The target was LSm3, a U6 snRNA-associated Sm-like protein from Dikarya. Its binding site lay mainly on beta strands, where hydrophobic side chains were bordered by polar and charged ones, and the binder was a nanobody.

Target sequence: MADAVEDAGSVSEPMDLVRLLLDEVVCVKLRGDRELKGRLHAYDSHCNLVLGEVEETIYVVDDEDTEEDDLKTISRKSEMLFVRGDSVVLISPFTRS

Starting nanobody sequence: EVQLVESGGGLVQPGGSLRLSCAASGFTFSDYWMSWVRQAPGKGLEWVATINQDGSGKYYVDSVKGRFTISRDNAKKSLYLQMNSLRAEDTAVYYCARVDFDSPGYTLDDQLKHRGQGTLVTVSS

This is the structural model for those sequences.
């Protein structure tokens, strides 16, 4: 009996990469300068995602205080977030190196 | 119109089991991901479990993993939650919800706005 088996070392379709990230902590860049960090619980063929333990980074421009940095960030947390696939720009493994 | 009707709640002892059902109508059930969410007295809405369109993907909040099983029957337009090894902390009103990925918000209330009236589960000795 064969499960859905991927060829070793072969990642030829975009959704093959997402499959490898199931149950891993991922970084998801969304349209509109939204960035999410969360555990990938599920996805579908349209790249709709379910993320858990989500931390969202929101970039805010602050003219009054930005001599060196023109961006500030606000962090927002959710236990869970459903992400529409056509809002997804990039999905990558979360690494702390 | 989207209609979701939960049933199967009740009083159960710790360690017991209960099976919740949800009847869906007013939309193409098989096109949507479905979720169970719950609300304990005095608390906000908590996500419990979600299932994709054909049931091939199921996932759960960590606190219920290994104890709860989500399932669906697209021919019957029904969603289910099998709850085993129940604990007092599982006491809540449970809601069947359709996942609306198009919601402009990102709170559970916004993304799961189409949900039923709920069914009460009480876990108590």
């Amino acid at each position: 009996m064969a499960d859905a088996v991927e060829d070793a070392g072969s990642v030829s379709e975009p959704m093959d990469l997402v499959r490898l990230l199931l149950d891993e902590v991922v970084c998801v860049k969304l349209r509109g300068d939204r960035e999410l960090k969360g555990r990938l619980h599920a996805y579908d063929s349209h790249c709709n995602l379910v993320l858990g333990e989500v931390e969202e980074t929101i970039y805010v421009v602050d003219d009054e205080d930005t001599e060196e940095d023109d961006l500030k960030t606000i962090s927002r947390k959710s236990e869970m977030l459903f992400v529409r696939g056509d809002s997804v720009v990039l999905i990558s493994p979360f690494t702390r190196s | 119109e989207v209609q979701l009707v939960e049933s199967g709640g009740g009083l159960v002892q710790p360690g017991g089991s209960l099976r919740l059902s949800c009847a869906a109508s007013g939309f193409t059930f098989s096109d949507y991901w479905m979720s169970w969410v719950r609300q304990a007295p005095g608390k906000g809405l908590e996500w419990v479990a979600t299932i994709n369109q054909d049931g091939s993907g199921k996932y759960y909040v960590d606190s219920v993993k290994g104890r709860f099983t989500i399932s669906r029957d697209n021919a019957k337009k029904s969603l289910y939650l099998q709850m085993n090894s129940l604990r007092a902390e599982d006491t809540a009103v449970y809601y069947c919800a359709r996942v609306d990925f198009d919601s402009p918000g990102y709170t559970l209330d916004d993304q799961l706005k189409h949900r039923g009236q709920g069914t009460l589960v009480t876990v108590s000795s």

All structures and outcomes described here came from computational prediction, and none was measured in an experiment. Residues were numbered sequentially along each chain, without an antibody numbering scheme. Each variant was made from, and compared with, the template, meaning the best design up to that point.

In the starting model, binder residues Thr50, Val99, Phe101, Leu108, Gln111 and Leu112 gathered around target Phe82, and Gln111 also formed a hydrogen bond to its backbone. At a neighboring patch, binder Trp33 and Tyr59 covered the target from His41 to Asp44. Binder Trp47, in the framework, rested on target Met80.

With Trp33Ser + Gln53Arg + Tyr106Trp, the binder was predicted to bind the target less tightly. In the template, Trp33 in CDR1 lay against target Ala42, Tyr43, Asp44 and Val50 and hydrogen-bonded to Asp44, which Gln53 in CDR2 only grazed. Tyr106 in CDR3 contacted target Arg34 and Leu81. The variant could not be placed reliably on the target, so its contacts were unknown, and the decline could not be assigned to any one swap.

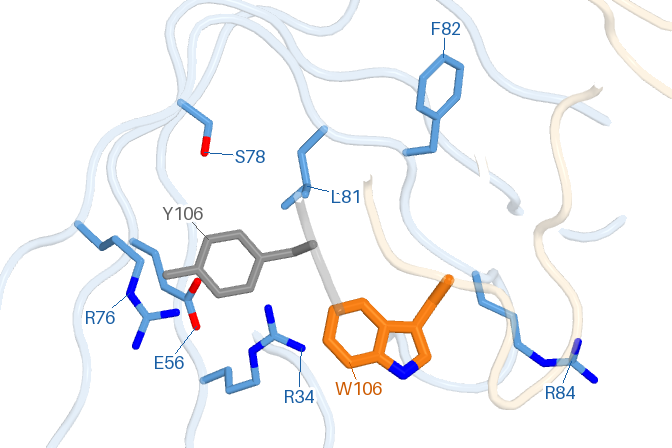
Tyr106Trp is shown with the variant laid onto the template's pose, the old side chain in gray, the new one in orange, and target residues including Arg34, Leu81 and Phe82 in blue. In every panel, a dashed line is a polar contact in that particular model; some don't hold up in repeat predictions, and the text doesn't count them.

With Phe101Ile installed, the nanobody was expected to be a roughly equivalent binder. Isoleucine at this CDR3 position met the same target residues as phenylalanine: Asn48, Phe82, Val83 and Arg84. In this pose, a branched aliphatic side chain could apparently stand in for the ring. The template kept Phe101.

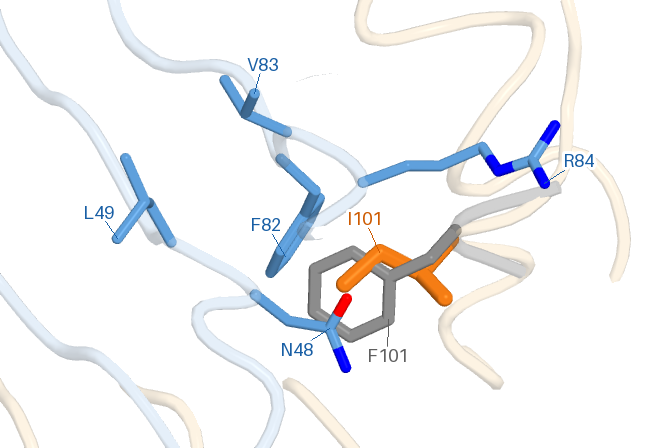
Phe101Ile is shown with target Asn48, Phe82, Val83 and Arg84.

With the template as the baseline, Thr50Val left predicted affinity about level. The swap replaced a hydroxyl in CDR2 with a methyl group while preserving the branched shape, and both residues touched target Phe82. Binder Trp47 also reached that ring in the variant, without evident benefit, and the swap was not retained.

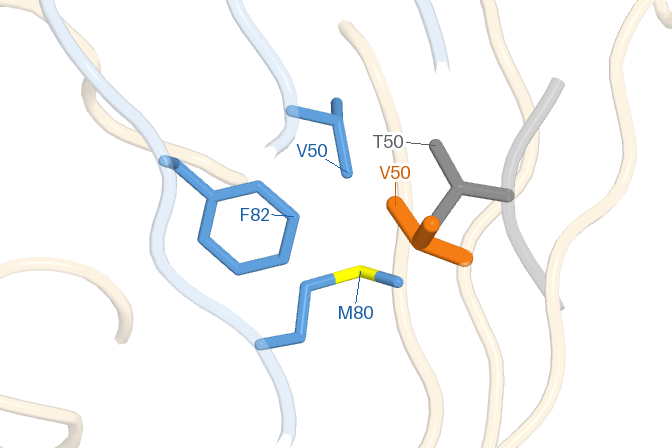
Thr50Val is shown with target Val50, Met80 and Phe82.

The computed effect of Tyr59Phe on binding was essentially null. Without its hydroxyl, this CDR2 ring stayed on target Ala42 but lost His41, while binder Trp33 exchanged target Ala42 for Asn48. The hydroxyl seemed to contribute little at this stage, and the template was unchanged.

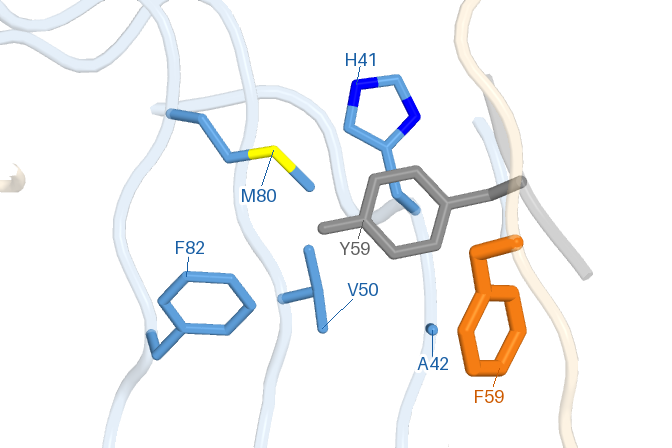
Tyr59Phe is shown with target His41, Ala42 and Val50.

With Asp102Tyr, the modelled binder appeared to hold the target about as tightly as before. Aspartate in CDR3 had lain against target Arg84, whereas tyrosine found no stable partner. Giving up an acid beside an arginine thus carried no clear cost, suggesting that the pairing was worth little. The swap was not carried forward.

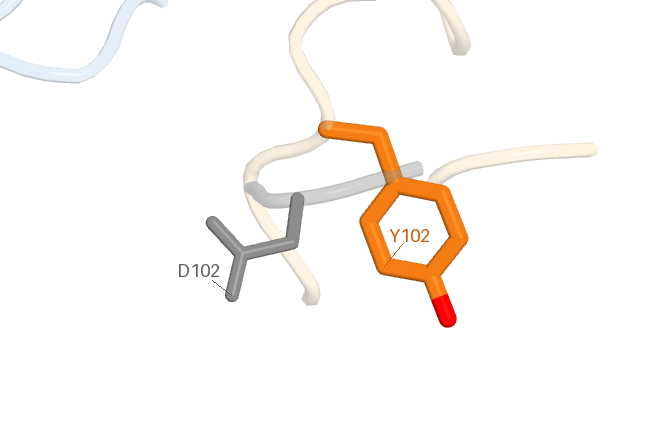
Asp102Tyr is shown with the old binder laid onto the new pose and no target residue near enough to draw.

With Asp102Ser installed, the nanobody was predicted to be a superior binder, and this variant became the template. The pose shifted, and residue 102 went from leaning on target Arg84 to forming backbone-to-backbone hydrogen bonds with target Phe82 and Arg84. Binder Tyr106 also paired with the backbone of target Phe82, and binder Pro104 settled against target Arg34. In exchange, target Phe82 lost its packing with binder Thr50 and its hydrogen bond from binder Gln111. Because tyrosine had also removed the charge without helping, the small size of serine probably mattered, letting the CDR3 main chain approach the target strand.

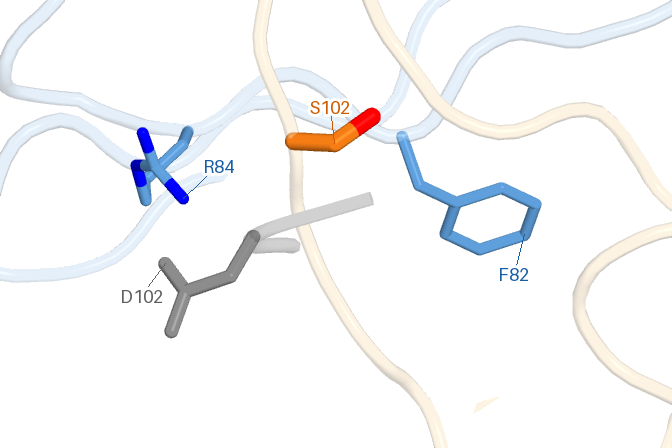
Asp102Ser is shown with target Phe82 and Arg84.

Against the new template, Gly105Trp + Thr107Leu + Leu108Ile sharply lowered predicted affinity. Among these CDR3 residues, Gly105 had lightly touched target Leu81, Phe82 and Val83, Thr107 had brushed target Met80 and Leu81, and Leu108 had sat against target Met80 and Phe82. No dependable pose emerged for the variant. Added bulk may have crowded the loop, but the three swaps were not tested separately.

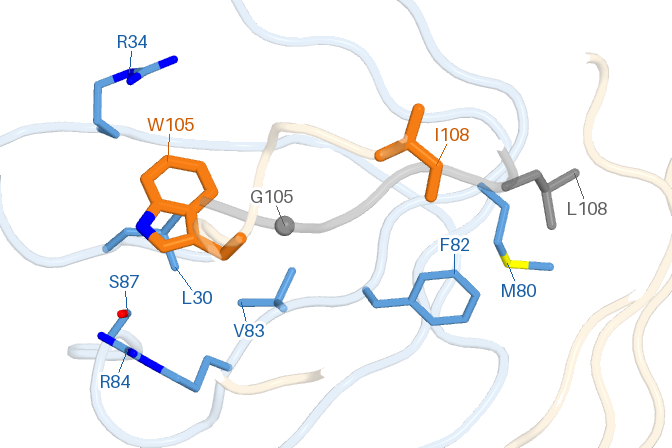
Gly105Trp and Leu108Ile are shown with target Arg34, Met80, Phe82 and Val83.

The computed effect of Thr50Glu + Phe101Ile + Ser103Pro on binding was strongly unfavorable. In the template, Thr50 was just within reach of target Phe82, Phe101 contacted target Asn48, Val50, Phe82, Val83 and Arg84, and Ser103 hydrogen-bonded to target Ser87. The variant's placement was too uncertain to show new contacts. Glutamate could have put a charge beside a hydrophobic ring, and proline would have removed a hydroxyl and a backbone hydrogen-bond donor. Phe101Ile had been neutral only in the earlier pose, so it could not be excluded as a cause.

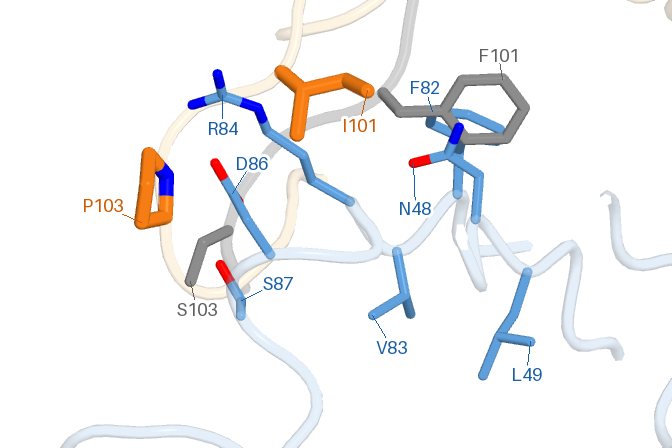
Phe101Ile and Ser103Pro are shown with target Asn48, Phe82, Arg84, Asp86 and Ser87.

With Phe101Met, the binder was predicted to bind less tightly. Methionine kept target Asn48, Phe82 and Arg84 but lost the hydrophobic Val50 and Val83. The pose moved, binder Ser102 lost its backbone bonds, and binder Gln111 returned to its earlier bond with the backbone of target Phe82. A slender, flexible side chain probably anchored CDR3 less well than the ring had.

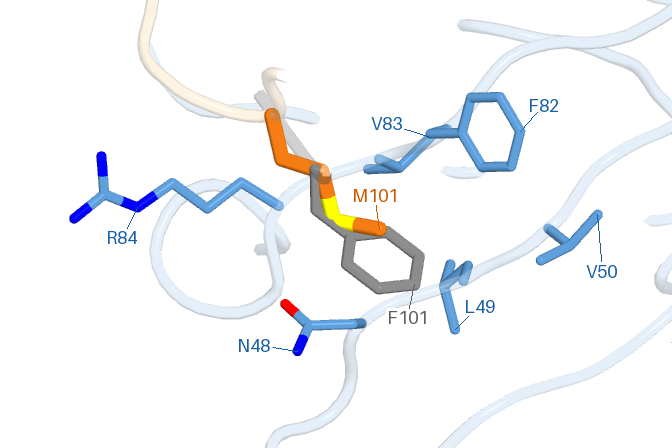
Phe101Met is shown with target Asn48, Val50, Phe82, Val83 and Arg84.

With Tyr59Leu installed, the nanobody was expected to be an inferior binder. Leucine retained target His41 and Ala42 and even added Val50, so local contacts did not explain the decline. The pose shifted, however, breaking the backbone bonds of binder Ser102 and parting binder Pro104 from target Arg34, while several starting contacts with target Phe82 returned. Since phenylalanine had been tolerated on the earlier template, a flat ring at position 59 may have helped set the binder's orientation.

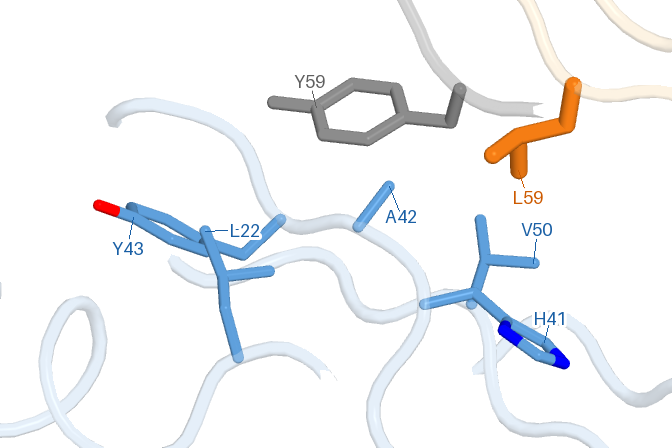
Tyr59Leu is shown with target Leu22, His41, Ala42, Tyr43 and Val50.

Relative to the template, Trp33Met greatly raised predicted affinity, and it was carried forward with Asp102Ser. Methionine stayed on target Tyr43 and Asp44 but gave up Ala42 and Val50. Meanwhile CDR2 engaged more fully: Thr50 met target Ala42, Gln53 hydrogen-bonded to target Asp44, and Tyr59 reached target Leu22. The bulky indole may have held these neighbors away, whereas the narrower methionine let them close in while still providing a nonpolar surface. Serine, which is smaller still, had been tried only in combination, so there was no evidence that further shrinking would help.

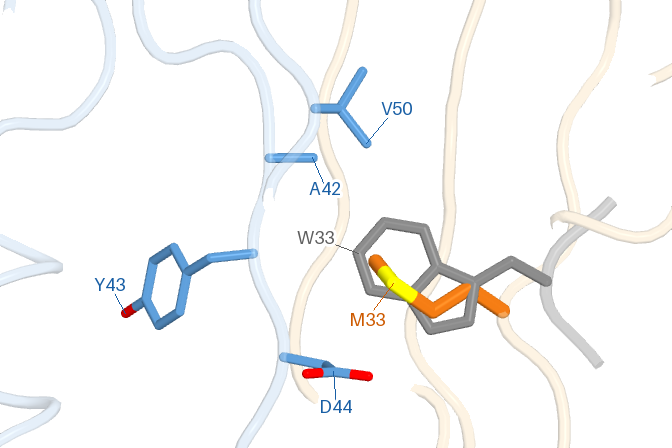
Trp33Met is shown with target Ala42, Tyr43, Asp44 and Val50.

The modelled effect of Thr107Trp on binding was highly unfavorable. Threonine had skimmed target Met80, Leu81 and Phe82, and the much larger tryptophan managed only a marginal contact with Leu81. The binder changed pose, its Phe101 left target Val50, and its Ser102 backbone bonds disappeared. A new contact between binder Val37 and target Met80 and the return of the binder's Gln111 hydrogen bond did not compensate. The loop apparently could not accommodate the indole and keep its alignment.

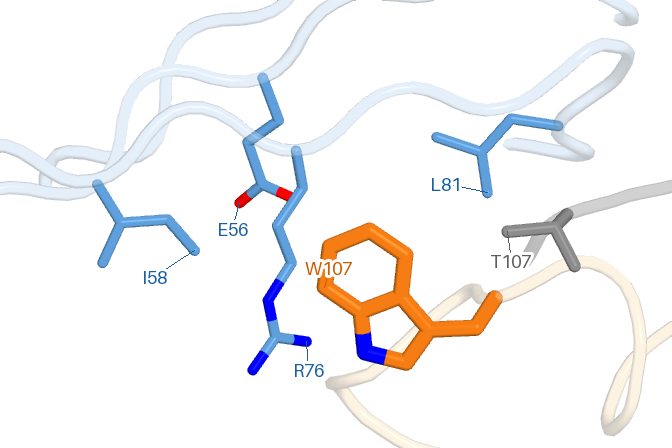
Thr107Trp is shown with target Glu56, Ile58, Arg76 and Leu81, with the old binder laid onto the new pose.

With Gly105Ala, the binder was predicted to bind far less tightly. Glycine had made only glancing contact with target Leu81, Phe82 and Val83, whereas alanine pressed against Leu81. Binder Ser102 lost its backbone-to-backbone pairing, and binder Phe101 lost target Val50, although binder Ser102 and Pro104 formed alternative hydrogen bonds to target Arg84. A single methyl group seemed enough to change how the loop lay along the strand.

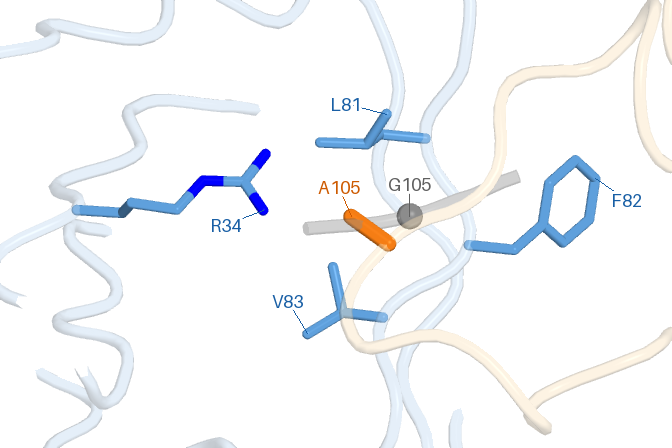
Gly105Ala is shown with target Arg34, Leu81, Phe82 and Val83.

With Val99Ile installed, the nanobody was expected to be a comparable binder. Either side chain at the start of CDR3 rested on target Phe82, so the extra carbon found no new partner. Contacts of binder Thr50 with target Ala42 and binder Tyr59 with target Tyr43 lapsed without a clear penalty. The template kept valine.

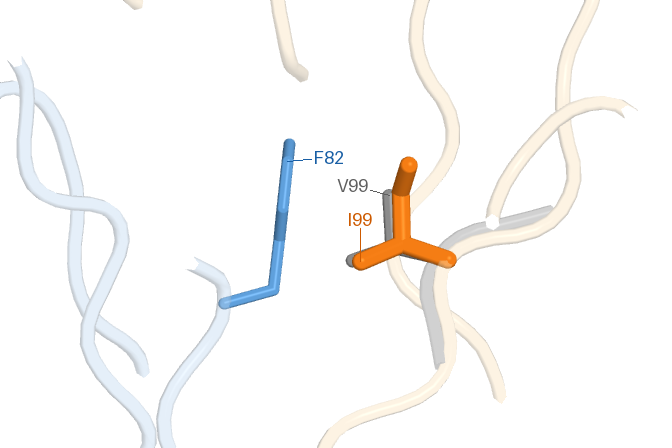
Val99Ile is shown with target Phe82.

With the template as the baseline, Gly105Arg lowered computed affinity by a wide margin. Arginine made no lasting contact where glycine had skirted the target strand. As with alanine, the binder lost both its Ser102 backbone pairing and its Phe101 contact with target Val50, this time with no replacement bonds.

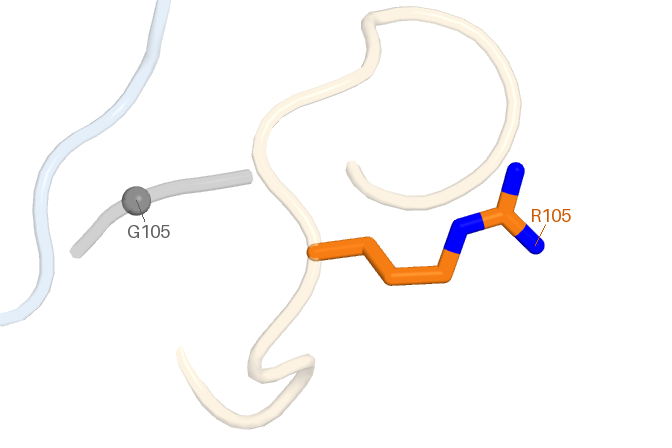
Gly105Arg is shown with the old binder laid onto the new pose and no target residue within drawing range.

The predicted effect of Gly105Val on binding was unfavorable, though less severely so. Valine lay against target Leu81 and produced the same losses and substitute bonds as alanine, with added packing of binder Pro104 on target Arg84 that may have softened the penalty. The cost therefore did not simply follow size. More likely, the loop needed a backbone shape or close approach that glycine allowed and these side chains did not.

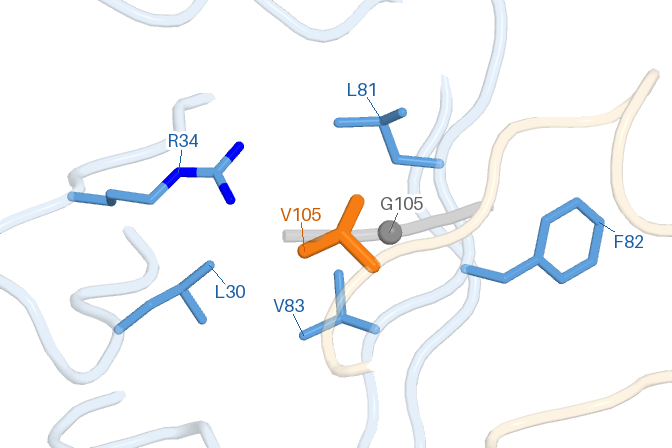
Gly105Val is shown with target Leu30, Arg34, Leu81, Phe82 and Val83.

With Pro104Glu + Tyr106Leu + Gln111Ala, the binder was predicted to bind more tightly, and all three swaps were kept. At position 104, packing against target Arg34 gave way to a backbone hydrogen bond with it. The acidic side chain may also have suited that basic neighbor, although no salt bridge was seen. Leu106 preserved the main-chain bond to target Phe82, and Ala111 still contacted that residue. Nearby, binder Ser103 gained a hydrogen bond to target Asp86 and now engaged target Ser87 through a backbone bond, while binder Leu108 left target Met80. Alanine could not make the Gln111 hydrogen bond seen in several poorer poses, but no single swap could be credited with the gain.

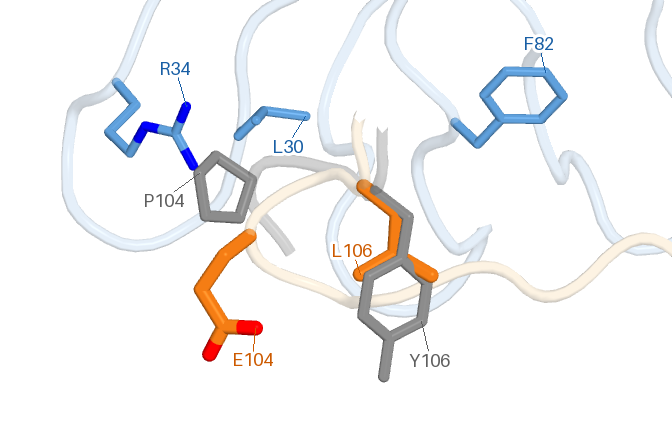
Pro104Glu and Tyr106Leu are shown with target Leu30, Arg34 and Phe82.

This variant was the best design overall, differing from the start by Trp33Met + Asp102Ser + Pro104Glu + Tyr106Leu + Gln111Ala. Its interface was modelled with confidence, and its predicted binding was far better than that of the starting nanobody.

Final nanobody sequence: EVQLVESGGGLVQPGGSLRLSCAASGFTFSDYMMSWVRQAPGKGLEWVATINQDGSGKYYVDSVKGRFTISRDNAKKSLYLQMNSLRAEDTAVYYCARVDFSSEGLTLDDALKHRGQGTLVTVSS

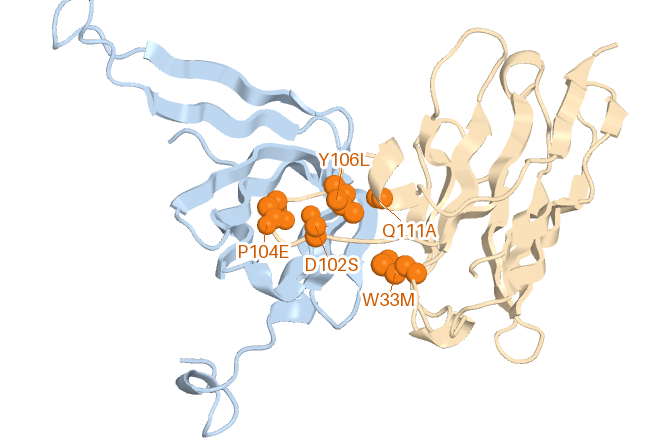
The whole final complex is shown with the target in pale blue, the binder in pale orange, and the side chains that differ from the start as orange spheres.

Taken together, the predictions favored a binder that laid its CDR3 backbone along target Phe82 to Arg84. In the final model, binder Ser102 paired with target Arg84 and binder Leu106 with target Phe82. This arrangement was best served by a small residue at binder position 102 and glycine at 105, with Ser103 and Glu104 hydrogen-bonding to the target's polar rim. Nonpolar side chains at binder positions 99, 101, 108 and 111 surrounded target Phe82, and phenylalanine was preferred to methionine at 101.

At the neighboring patch, the predictions favored methionine over tryptophan at binder position 33 and an aromatic ring at 59, with Gln53 supplying a hydrogen bond to target Asp44. In the framework, Trp47 covered target His41 and Met80, and Asp62 and Lys65 formed salt bridges with target Arg39 and Asp23, respectively, though each also lay near a like charge. These framework positions were never varied. The changes to avoid were a side chain at binder position 105, a bulky ring at 107, methionine at 101 and leucine at 59. Each of these, tried alone, disrupted the backbone pairing of binder Ser102 and weakened predicted binding, even when it added contacts elsewhere.